The target was the TF-B3 domain-containing protein from Crotonoideae, possibly a single domain of it: MKFEMLFRKKLTDTDVKYRMVVPMDNYRDAFQIPEGDFSEEIDVIDMDDDSVKKFNCSKRRKGHPKPVFCKGWISFVKEKHLVAGDEVTFYKEEDETGRIRIKVQSQKIQCLLFGVDLRDAVRNATYFRQQTK

The starting binder was an antibody Fv: VH: DVQLQESGPSLVKPSQTLSLTCSVTGDSITRAYWSWIRKFPGNRLEYMGYVSYDGNTYYNPSLKSRISITRDTSKNQYYLDLNSVTTEDTATYYCANGGMEYWGQGTLVTVSA VL: DIVLTQSPATLSVTPGNSVSLSCRASQSVGDFLHWYQQKSHESPRLLIKYAKFRESGIPSRFRGRGRGTRFRLSINSVETEDFGMYFCQQKYNSHRTFGGGTKLEIK

A model of the two together, with the target as the first chain:
């Protein structure tokens, strides 16, 4: 009841370098965007530290393309050191006063290999790269 | 990096209002949520509430009739007011960012006659 | 309200041995459970986010696991600097409830 998952996405190279396609049909209702063409700034709360991020959400004009996050999103990717294969989950939260908040959780995701959890190895490798710069 | 520091009186009399200030450096309080937490004798932690980036608040229901969290964005400070205190409000009070990864040093407030 | 029950209340351990701390939630909190360490005269220190992800600078001997209502923090080969209080904390809702804590002490 408190949290509703809007979508979960494994990030592609395009998502981390240029823009993220928002993979949901009901984005207008979730983000409170009126019908028609739009370019809107959406407040998104980073669940790690409760900081507010501002993602520009826009629709392409042709047909039925899903919207994209571009400006603000790429800054967030860089700030969080996200790479292709990492995962984001977007939530809608209604607080006790009825306010709607859009929140994002980012996760460094690892693949199981032969039944072995590689999450520690990937996280440590990313950490060492950042520390040895 | 974000730094937080609590300030205020260390002794408050029963029935009075406990008032504390959190001074924040290294980030603007308009860019995140900001929390108050307290630790009672016996090492129990209680989340008291927050003020959000846009000034909205959440208060722990057990405190809701007595607590107020406010802010002054020009001073980059936020505040705790706890009304009608009793000796059961004796605790170490912490401010922290919304993620609670950065904490102040804490300030012990004793409520006694 | 979400209640977090930590057990045991106290764990006595000889350095070099491993321990496991339990946190149980009265309802599901998904993976929105975090672990904090607090040593005497210090502020709490975030160890683990989202049940299993270590904060930057936290040694690999700390491992979290769990989901829903049952969570554990493991410390492999306890070091003398690890003694102190350990708290779980949920951020599933605005209450942001803490558990009652486990004291880790030298045997």
């Amino acid at each position: 009841m408190k949290f509703e998952m809007l979508f979960r996405k494994k990030l592609t190279d395009t998502d981390v370098k240029y823009r993220m396609v928002v993979p949901m049909d009901n984005y207008r209702d979730a983000f409170q965007i009126p019908e028609g063409d739009f370019s809107e700034e959406i407040d998104v709360i980073d669940m790690d530290d409760d900081s507010v991020k501002k993602f520009n959400c826009s629709k392409r004009r042709k047909g039925h393309p899903k919207p994209v996050f571009c400006k603000g999103w790429i800054s967030f990717v860089k700030e969080k050191h996200l790479v292709a294969g990492d995962e984001v989950t977007f939530y809608k939260e209604e607080d006790e006063t009825g306010r709607i908040r859009i929140k994002v959780q980012s996760q460094k995701i690892q693949c199981l290999l032969f039944g072995v959890d590689l999450r520690d190895a990937v996280r440590n490798a990313t950490y060492f790269r950042q520390q040895t710069k | 990096d974000v730094q937080l520091q609590e300030s205020g009186p260390s002794l408050v009399k029963p029935s009075q209002t406990l008032s504390l200030t959190c001074s924040v450096t290294g980030d603007s309080i308009t860019r995140a949520y900001w929390s108050w937490i307290r630790k009672f004798p016996g090492n129990r932690l209680e989340y008291m509430g927050y003020v959000s980036y846009d000034g909205n608040t959440y208060y722990n229901p057990s405190l809701k009739s007595r607590i107020s969290i406010t802010r002054d964005t020009s001073k980059n400070q936020y505040y705790l007011d706890l009304n009608s205190v009793t000796t059961e409000d004796t605790a170490t009070y912490y401010c922290a960012n919304g993620g609670m990864e950065y904490w102040g040093q804490g300030t012990l407030v004793t409520v006694s006659a | 309200d979400i209640v977090l029950t930590q057990s045991p209340a106290t764990l006595s351990v000889t350095p070099g041995n491993s321990v496991s701390l339990s946190c149980r939630a009265s309802q599901s909190v998904g993976d929105f459970l975090h672990w904090y360490q607090q040593k005497s005269h210090e502020s709490p220190r975030l160890l683990i986010k989202y049940a299993k992800f270590r904060e930057s600078g936290i040694p690999s001997r700390f491992r979290g696991r769990g989901r829903g209502t049952r969570f554990r923090l493991s410390i492999n080969s306890v070091e003398t600097e690890d003694f102190g209080m350990y708290f779980c904390q949920q951020k599933y809702n605005s209450h942001r409830t803490f558990g009652g804590g486990t004291k880790l002490e030298i045997k």

The site centred on an acidic target loop containing Asp48, Asp49 and Asp50, which met heavy-chain backbone and basic light-chain residues. Heavy CDR-H1 and CDR-H2 covered target Ile45, Val52 and Arg101, while light CDR-L1 lay against target Phe3, Met47 and Tyr91. Numbering is sequential along each chain.

All structures and binding outcomes here were computed, and none was measured. Each step was compared with the reference, the best design up to that point.

## Step 1: heavy Tyr33

Heavy Tyr33→Trp came out far behind in the prediction. The tyrosine had rested on target Ile45 and Asp50, hydrogen-bonding to Arg101 and, backbone to backbone, to Asp50. With tryptophan, no reliable complex emerged, perhaps because the larger ring did not fit.

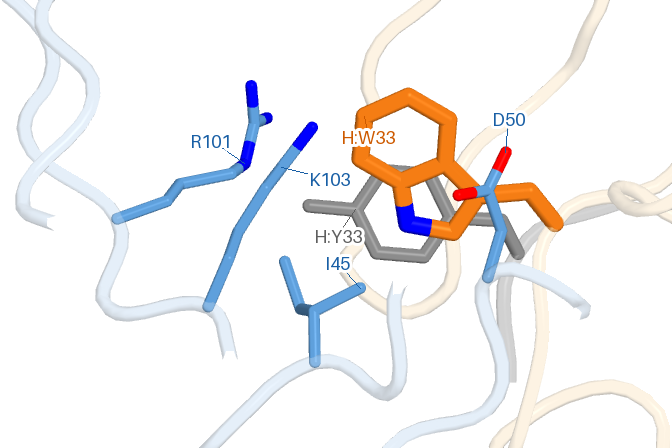
Heavy Tyr33→Trp near target Ile45, Asp50, Arg101 and Lys103, with the old side chain gray, the new one orange and target residues blue. These views use one predicted model apiece and draw its polar contacts as dashes; a bond that most other predictions lack is treated as absent in the text.

## Step 2: heavy Asn56

Heavy Asn56→Ile was expected to enhance affinity and entered the reference. Both residues lay against target Arg99, so the contacts alone did not explain the gain. Isoleucine may have better suited the nonpolar stem of the arginine.

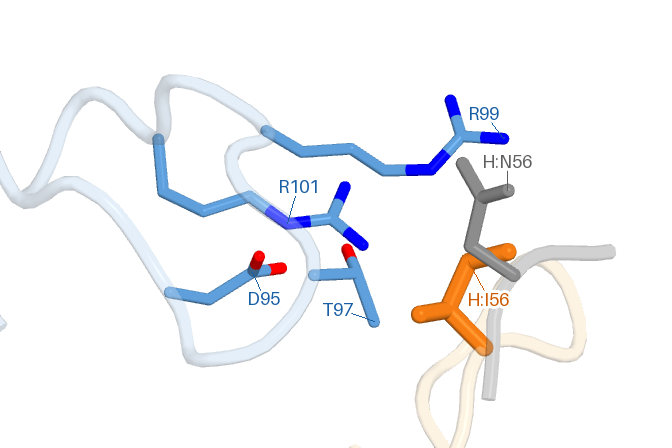
Heavy Asn56→Ile near target Asp95, Thr97, Arg99 and Arg101.

## Step 3: heavy Gly98

Heavy Gly98→Asp was predicted to be very harmful. The glycine had only grazed target Asp49 and Asp50, and the mutant gave no dependable binding arrangement. A carboxylate there probably brought both crowding and charge repulsion.

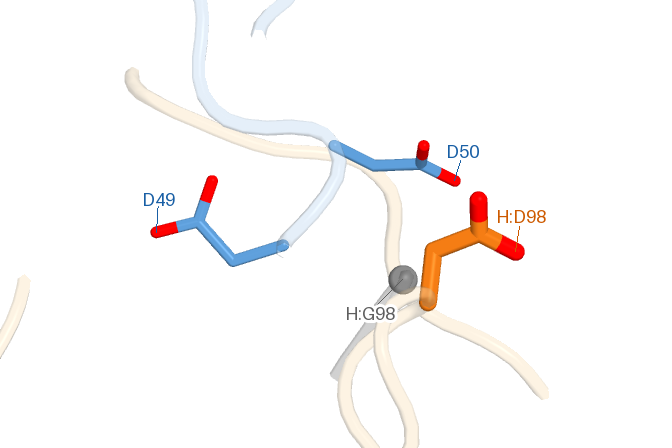
Heavy Gly98→Asp, laid onto the earlier design's pose, near target Asp49 and Asp50.

## Step 4: heavy Glu101

Heavy Glu101→Gln came out ahead in the prediction and was kept. The glutamate had held a negative charge close to target Asp49, whereas glutamine settled against that residue. Since the side chains are almost the same shape, relief of repulsion was the likely cause.

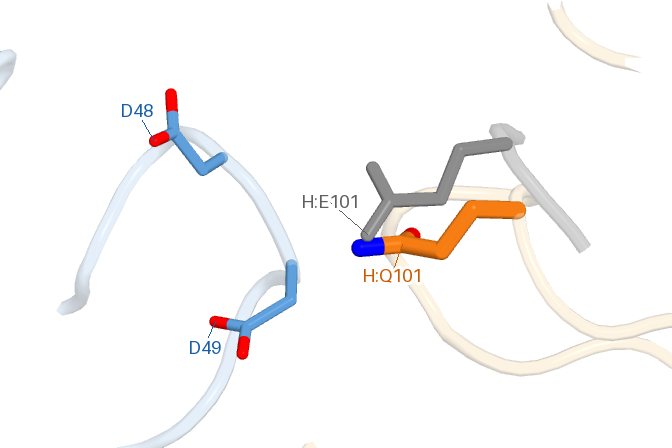
Heavy Glu101→Gln near target Asp48 and Asp49.

## Step 5: heavy Met100

Heavy Met100→Leu was predicted to be harmless, but offered no gain and was not retained. Neither side chain made lasting contact with the target, although this position lay between CDR-H3 residues that did.

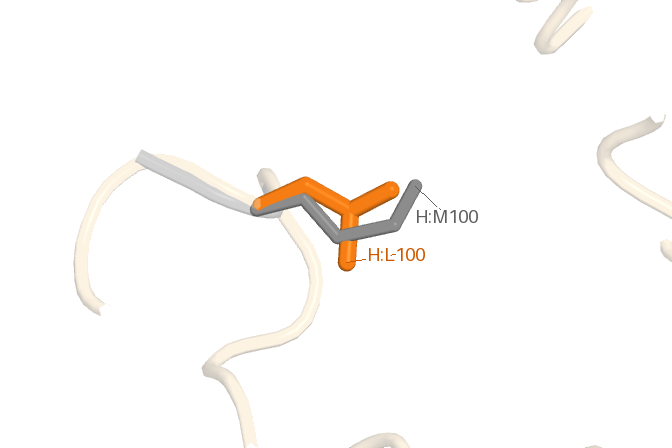
Heavy Met100→Leu, with the old binder laid onto the new pose and no target residue close enough to draw.

## Step 6: heavy Gly99

Heavy Gly99→His was markedly inferior by the score. Histidine pressed against target Asp48 and Asp49, but glycine's backbone hydrogen bond to the Asp49 backbone disappeared. Light Tyr50 lost a hydrogen bond to target Asp48 and its contact with Gln105, and light Phe32 left target Tyr91. A new bond from light Ser94 to target Glu96 did not compensate.

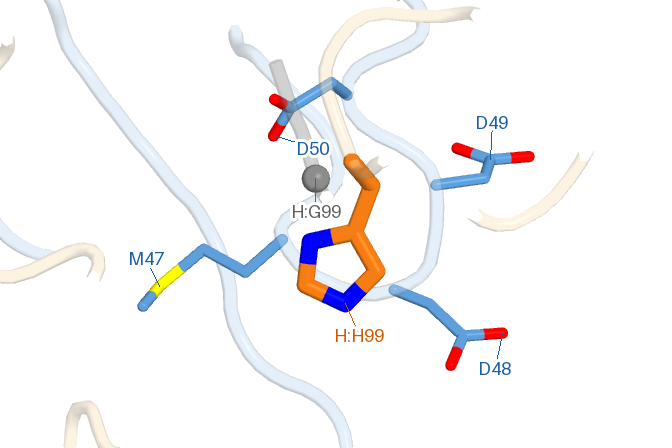
Heavy Gly99→His near target Met47, Asp48, Asp49 and Asp50.

## Step 7: heavy Gly99

Heavy Gly99→Asn was expected to reduce affinity sharply. Asparagine touched target Asp49 and hydrogen-bonded to the Asp48 backbone, yet glycine's backbone bond and the same light Tyr50 contacts were lost again. Heavy Gln101 also parted from target Asp49. Together, these mutations suggested that the close approach of the backbones left little room for a side chain.

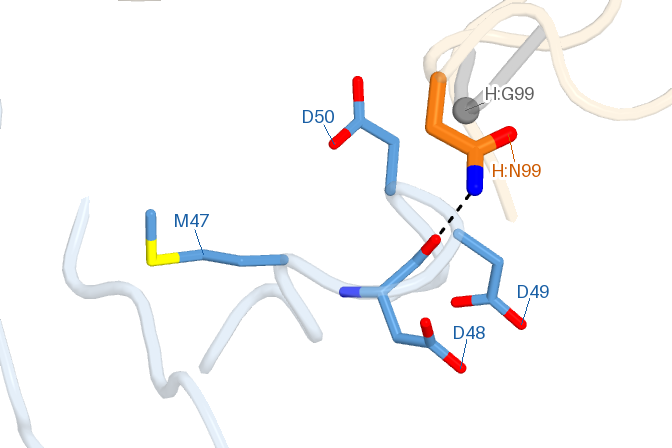
Heavy Gly99→Asn near target Met47, Asp48, Asp49 and Asp50.

## Step 8: heavy Ala32

Heavy Ala32→His came out behind in the prediction. Like alanine, histidine lay against target Ser51, but light Lys91 lost its salt bridge to target Asp50, and light Tyr50 a hydrogen bond to Asp48. New contacts formed from heavy Ile56 to target Thr97 and from light Ser94 to target Glu96. The bulkier residue may have tilted the antibody away from the acidic loop.

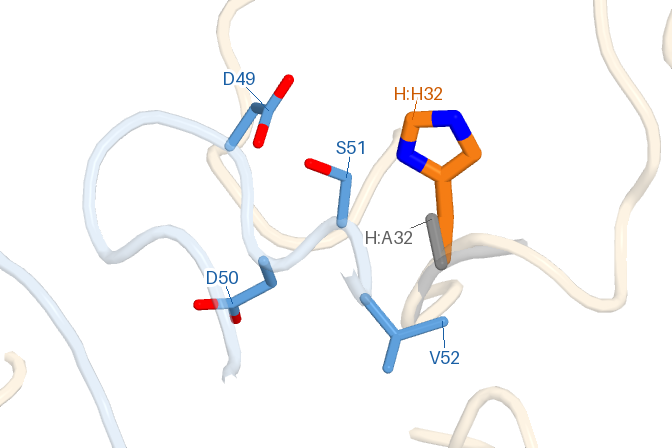
Heavy Ala32→His near target Asp49, Asp50, Ser51 and Val52.

## Step 9: heavy Tyr33

Heavy Tyr33→Arg was predicted to be severely harmful. Tyrosine's contacts with target Ile45, Asp50 and Arg101 gave way to a complex that could not be modelled with confidence. Although Asp50 offered an opposite charge, the long, positive side chain may have been poorly accommodated near target Arg101 and Lys103.

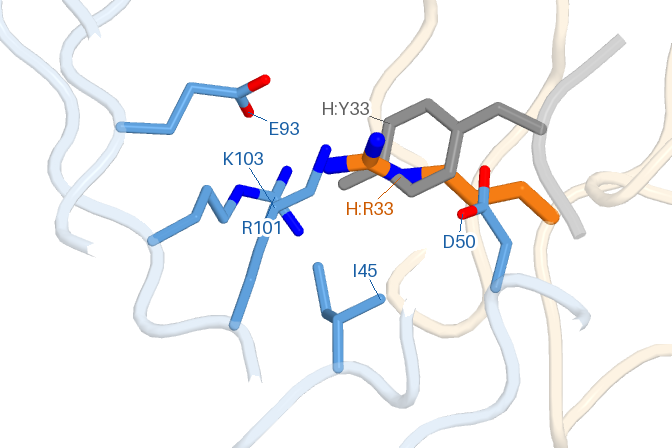
Heavy Tyr33→Arg near target Ile45, Asp50, Glu93, Arg101 and Lys103.

## Step 10: heavy Tyr33

Heavy Tyr33→Asn came out level in the prediction, so tyrosine stayed. Asparagine gave up target Ile45 and Arg101 but kept the backbone bond to Asp50 and added a side-chain bond to it. Elsewhere, heavy Tyr58 reached target Met1, and light Ser94 hydrogen-bonded to target Glu93. The ring thus seemed dispensable, provided its replacement fitted and preserved the backbone pairing.

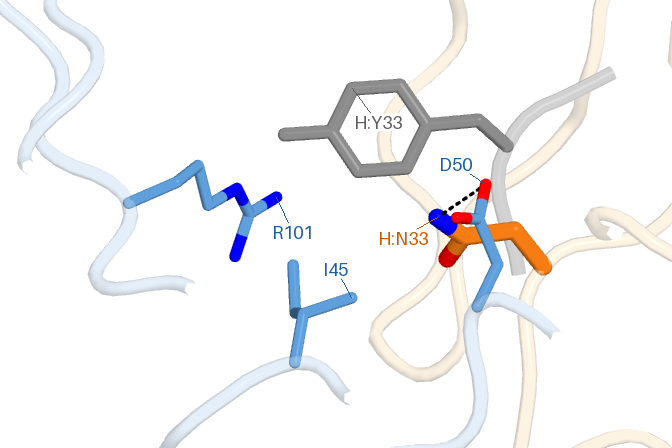
Heavy Tyr33→Asn near target Ile45, Asp50 and Arg101.

## Step 11: light Phe32

Light Phe32→Leu was superior by the score and joined the reference. Leucine covered the same hydrophobic patch of target Phe3, Met47 and Tyr91. New hydrogen bonds appeared from light Asp31 to target Gln105 and Gln107, and from heavy Ser52 to target Arg101. The more compact side chain may have let both chains seat more closely.

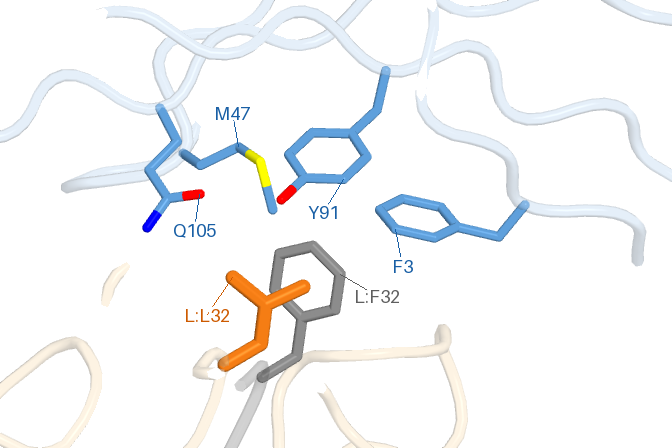
Light Phe32→Leu near target Phe3, Met47, Tyr91 and Gln105.

## Step 12: heavy Ser52

Heavy Ser52→Asn was expected to reduce affinity. Serine had hydrogen-bonded to target Arg101, which asparagine only brushed. Heavy Tyr33 also lost its bond to that arginine, and heavy Tyr53 lost its hold on target Asp43. The longer amide apparently disturbed a network that the small hydroxyl had suited.

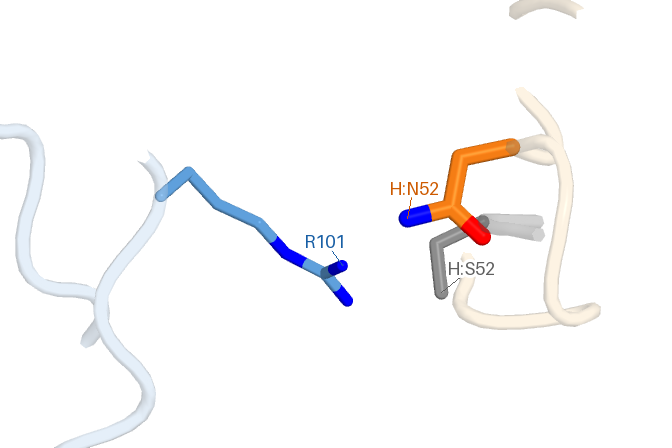
Heavy Ser52→Asn near target Arg101.

## Step 13: light Tyr92

Light Tyr92→His was predicted to be neutral and was not carried forward. Either ring rested on target Phe3, suggesting that this contact did not depend on tyrosine in particular.

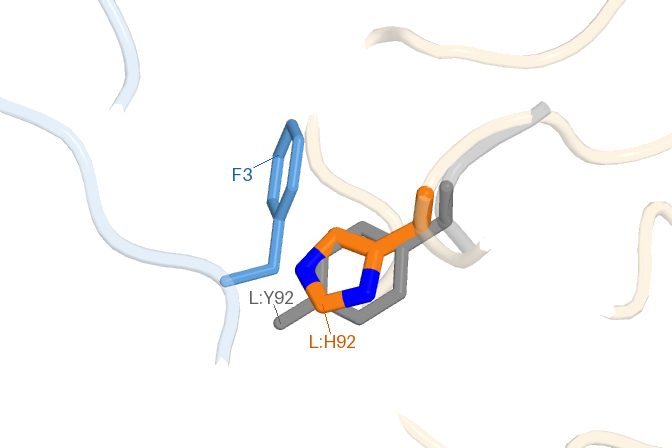
Light Tyr92→His near target Phe3.

## Step 14: light Ser56

Light Ser56→Asp left the expected affinity about the same, and the reference stood. Neither residue engaged the target steadily, so the added charge found no lasting partner, even with target Arg119 in the vicinity.

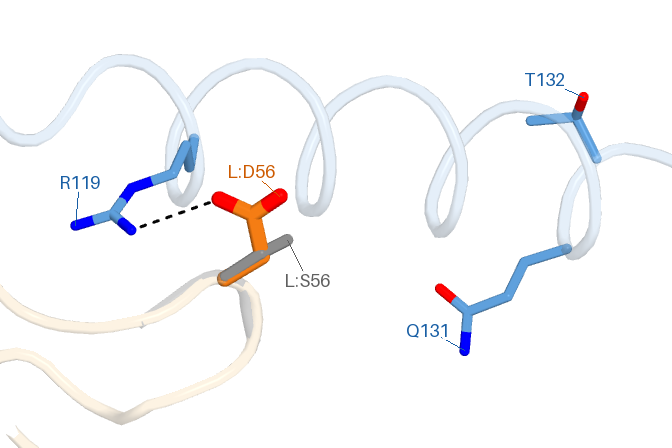
Light Ser56→Asp near target Arg119, Gln131 and Thr132.

## Step 15: light Leu32

Light Leu32→Met was inferior by the score. Methionine still touched target Phe3, Met47 and Tyr91, and heavy Gln101 gained a bond to the target Asp48 backbone. However, hydrogen bonds from light Asp31 to target Gln105 and from heavy Ser52 to target Arg101 vanished, as did heavy Tyr53's packing against that arginine. Both bonds had arrived with leucine, suggesting that its compact, branched shape mattered beyond hydrophobicity alone.

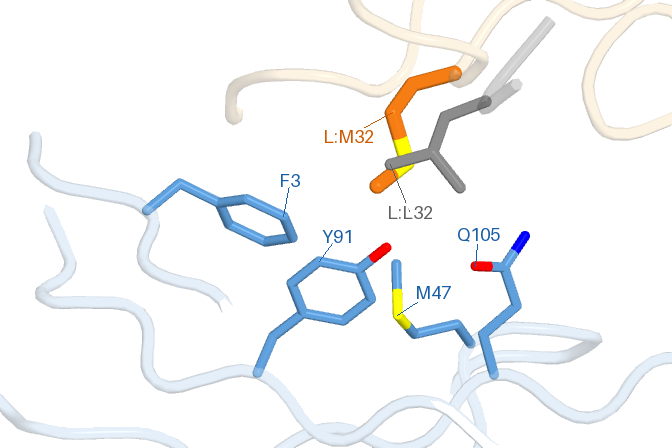
Light Leu32→Met near target Phe3, Met47, Tyr91 and Gln105.

## Step 16: heavy Tyr53

Heavy Tyr53→Ser fell far behind in the prediction. Tyrosine had spread across target Asp43, Ile45, Val52 and Arg101, hydrogen-bonding to the charged residues, while serine scarcely reached Val52. Heavy Tyr33 and Ser52 lost their bonds to target Arg101, and light Ser94 its bond to target Glu93. The ring probably both covered the surface and held the arginine in place.

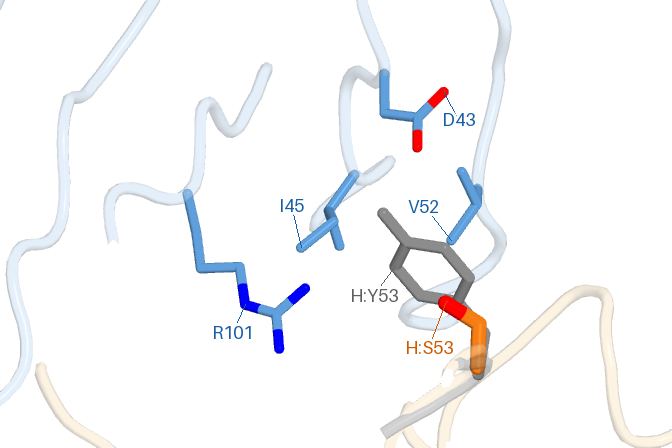
Heavy Tyr53→Ser near target Asp43, Ile45, Val52 and Arg101.

## The final design and the target's preferences

The best design combined heavy Asn56→Ile + heavy Glu101→Gln + light Phe32→Leu. It came out far ahead of the start in the prediction, with a confidently modelled interface.

Its sequence was: VH: DVQLQESGPSLVKPSQTLSLTCSVTGDSITRAYWSWIRKFPGNRLEYMGYVSYDGITYYNPSLKSRISITRDTSKNQYYLDLNSVTTEDTATYYCANGGMQYWGQGTLVTVSA VL: DIVLTQSPATLSVTPGNSVSLSCRASQSVGDLLHWYQQKSHESPRLLIKYAKFRESGIPSRFRGRGRGTRFRLSINSVETEDFGMYFCQQKYNSHRTFGGGTKLEIK

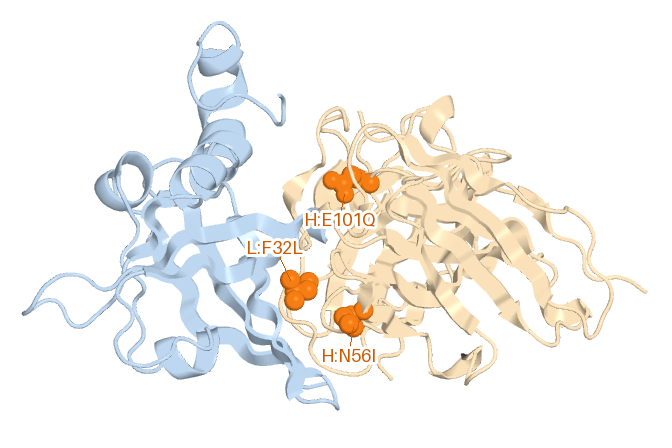
The final complex, with the target pale blue, the binder pale orange and side chains that differ from the start as orange spheres.

At the target's acidic loop, the predictions favored glycine at heavy 98 and 99, small alanine at heavy 32 and neutral glutamine at heavy 101. Light Lys49, Lys91 and Arg96 supplied salt bridges and light Tyr50 hydrogen bonds, although none of these was mutated.

Around target Arg101, they favored a small hydroxyl at heavy 52 and a broad, hydrogen-bonding ring at heavy 53, with hydrophobic isoleucine at heavy 56 against target Arg99. Heavy 33 accepted tyrosine or asparagine. On the target's Phe3, Met47 and Tyr91 patch, compact leucine was preferred at light 32. Heavy 100, light 56 and light 92 each tolerated the substitution tried.

The predictions argued against negative charge or added bulk beside the acidic loop, tryptophan or arginine at heavy 33, and changes that loosened the hydrogen bonds around target Arg101 without compensation.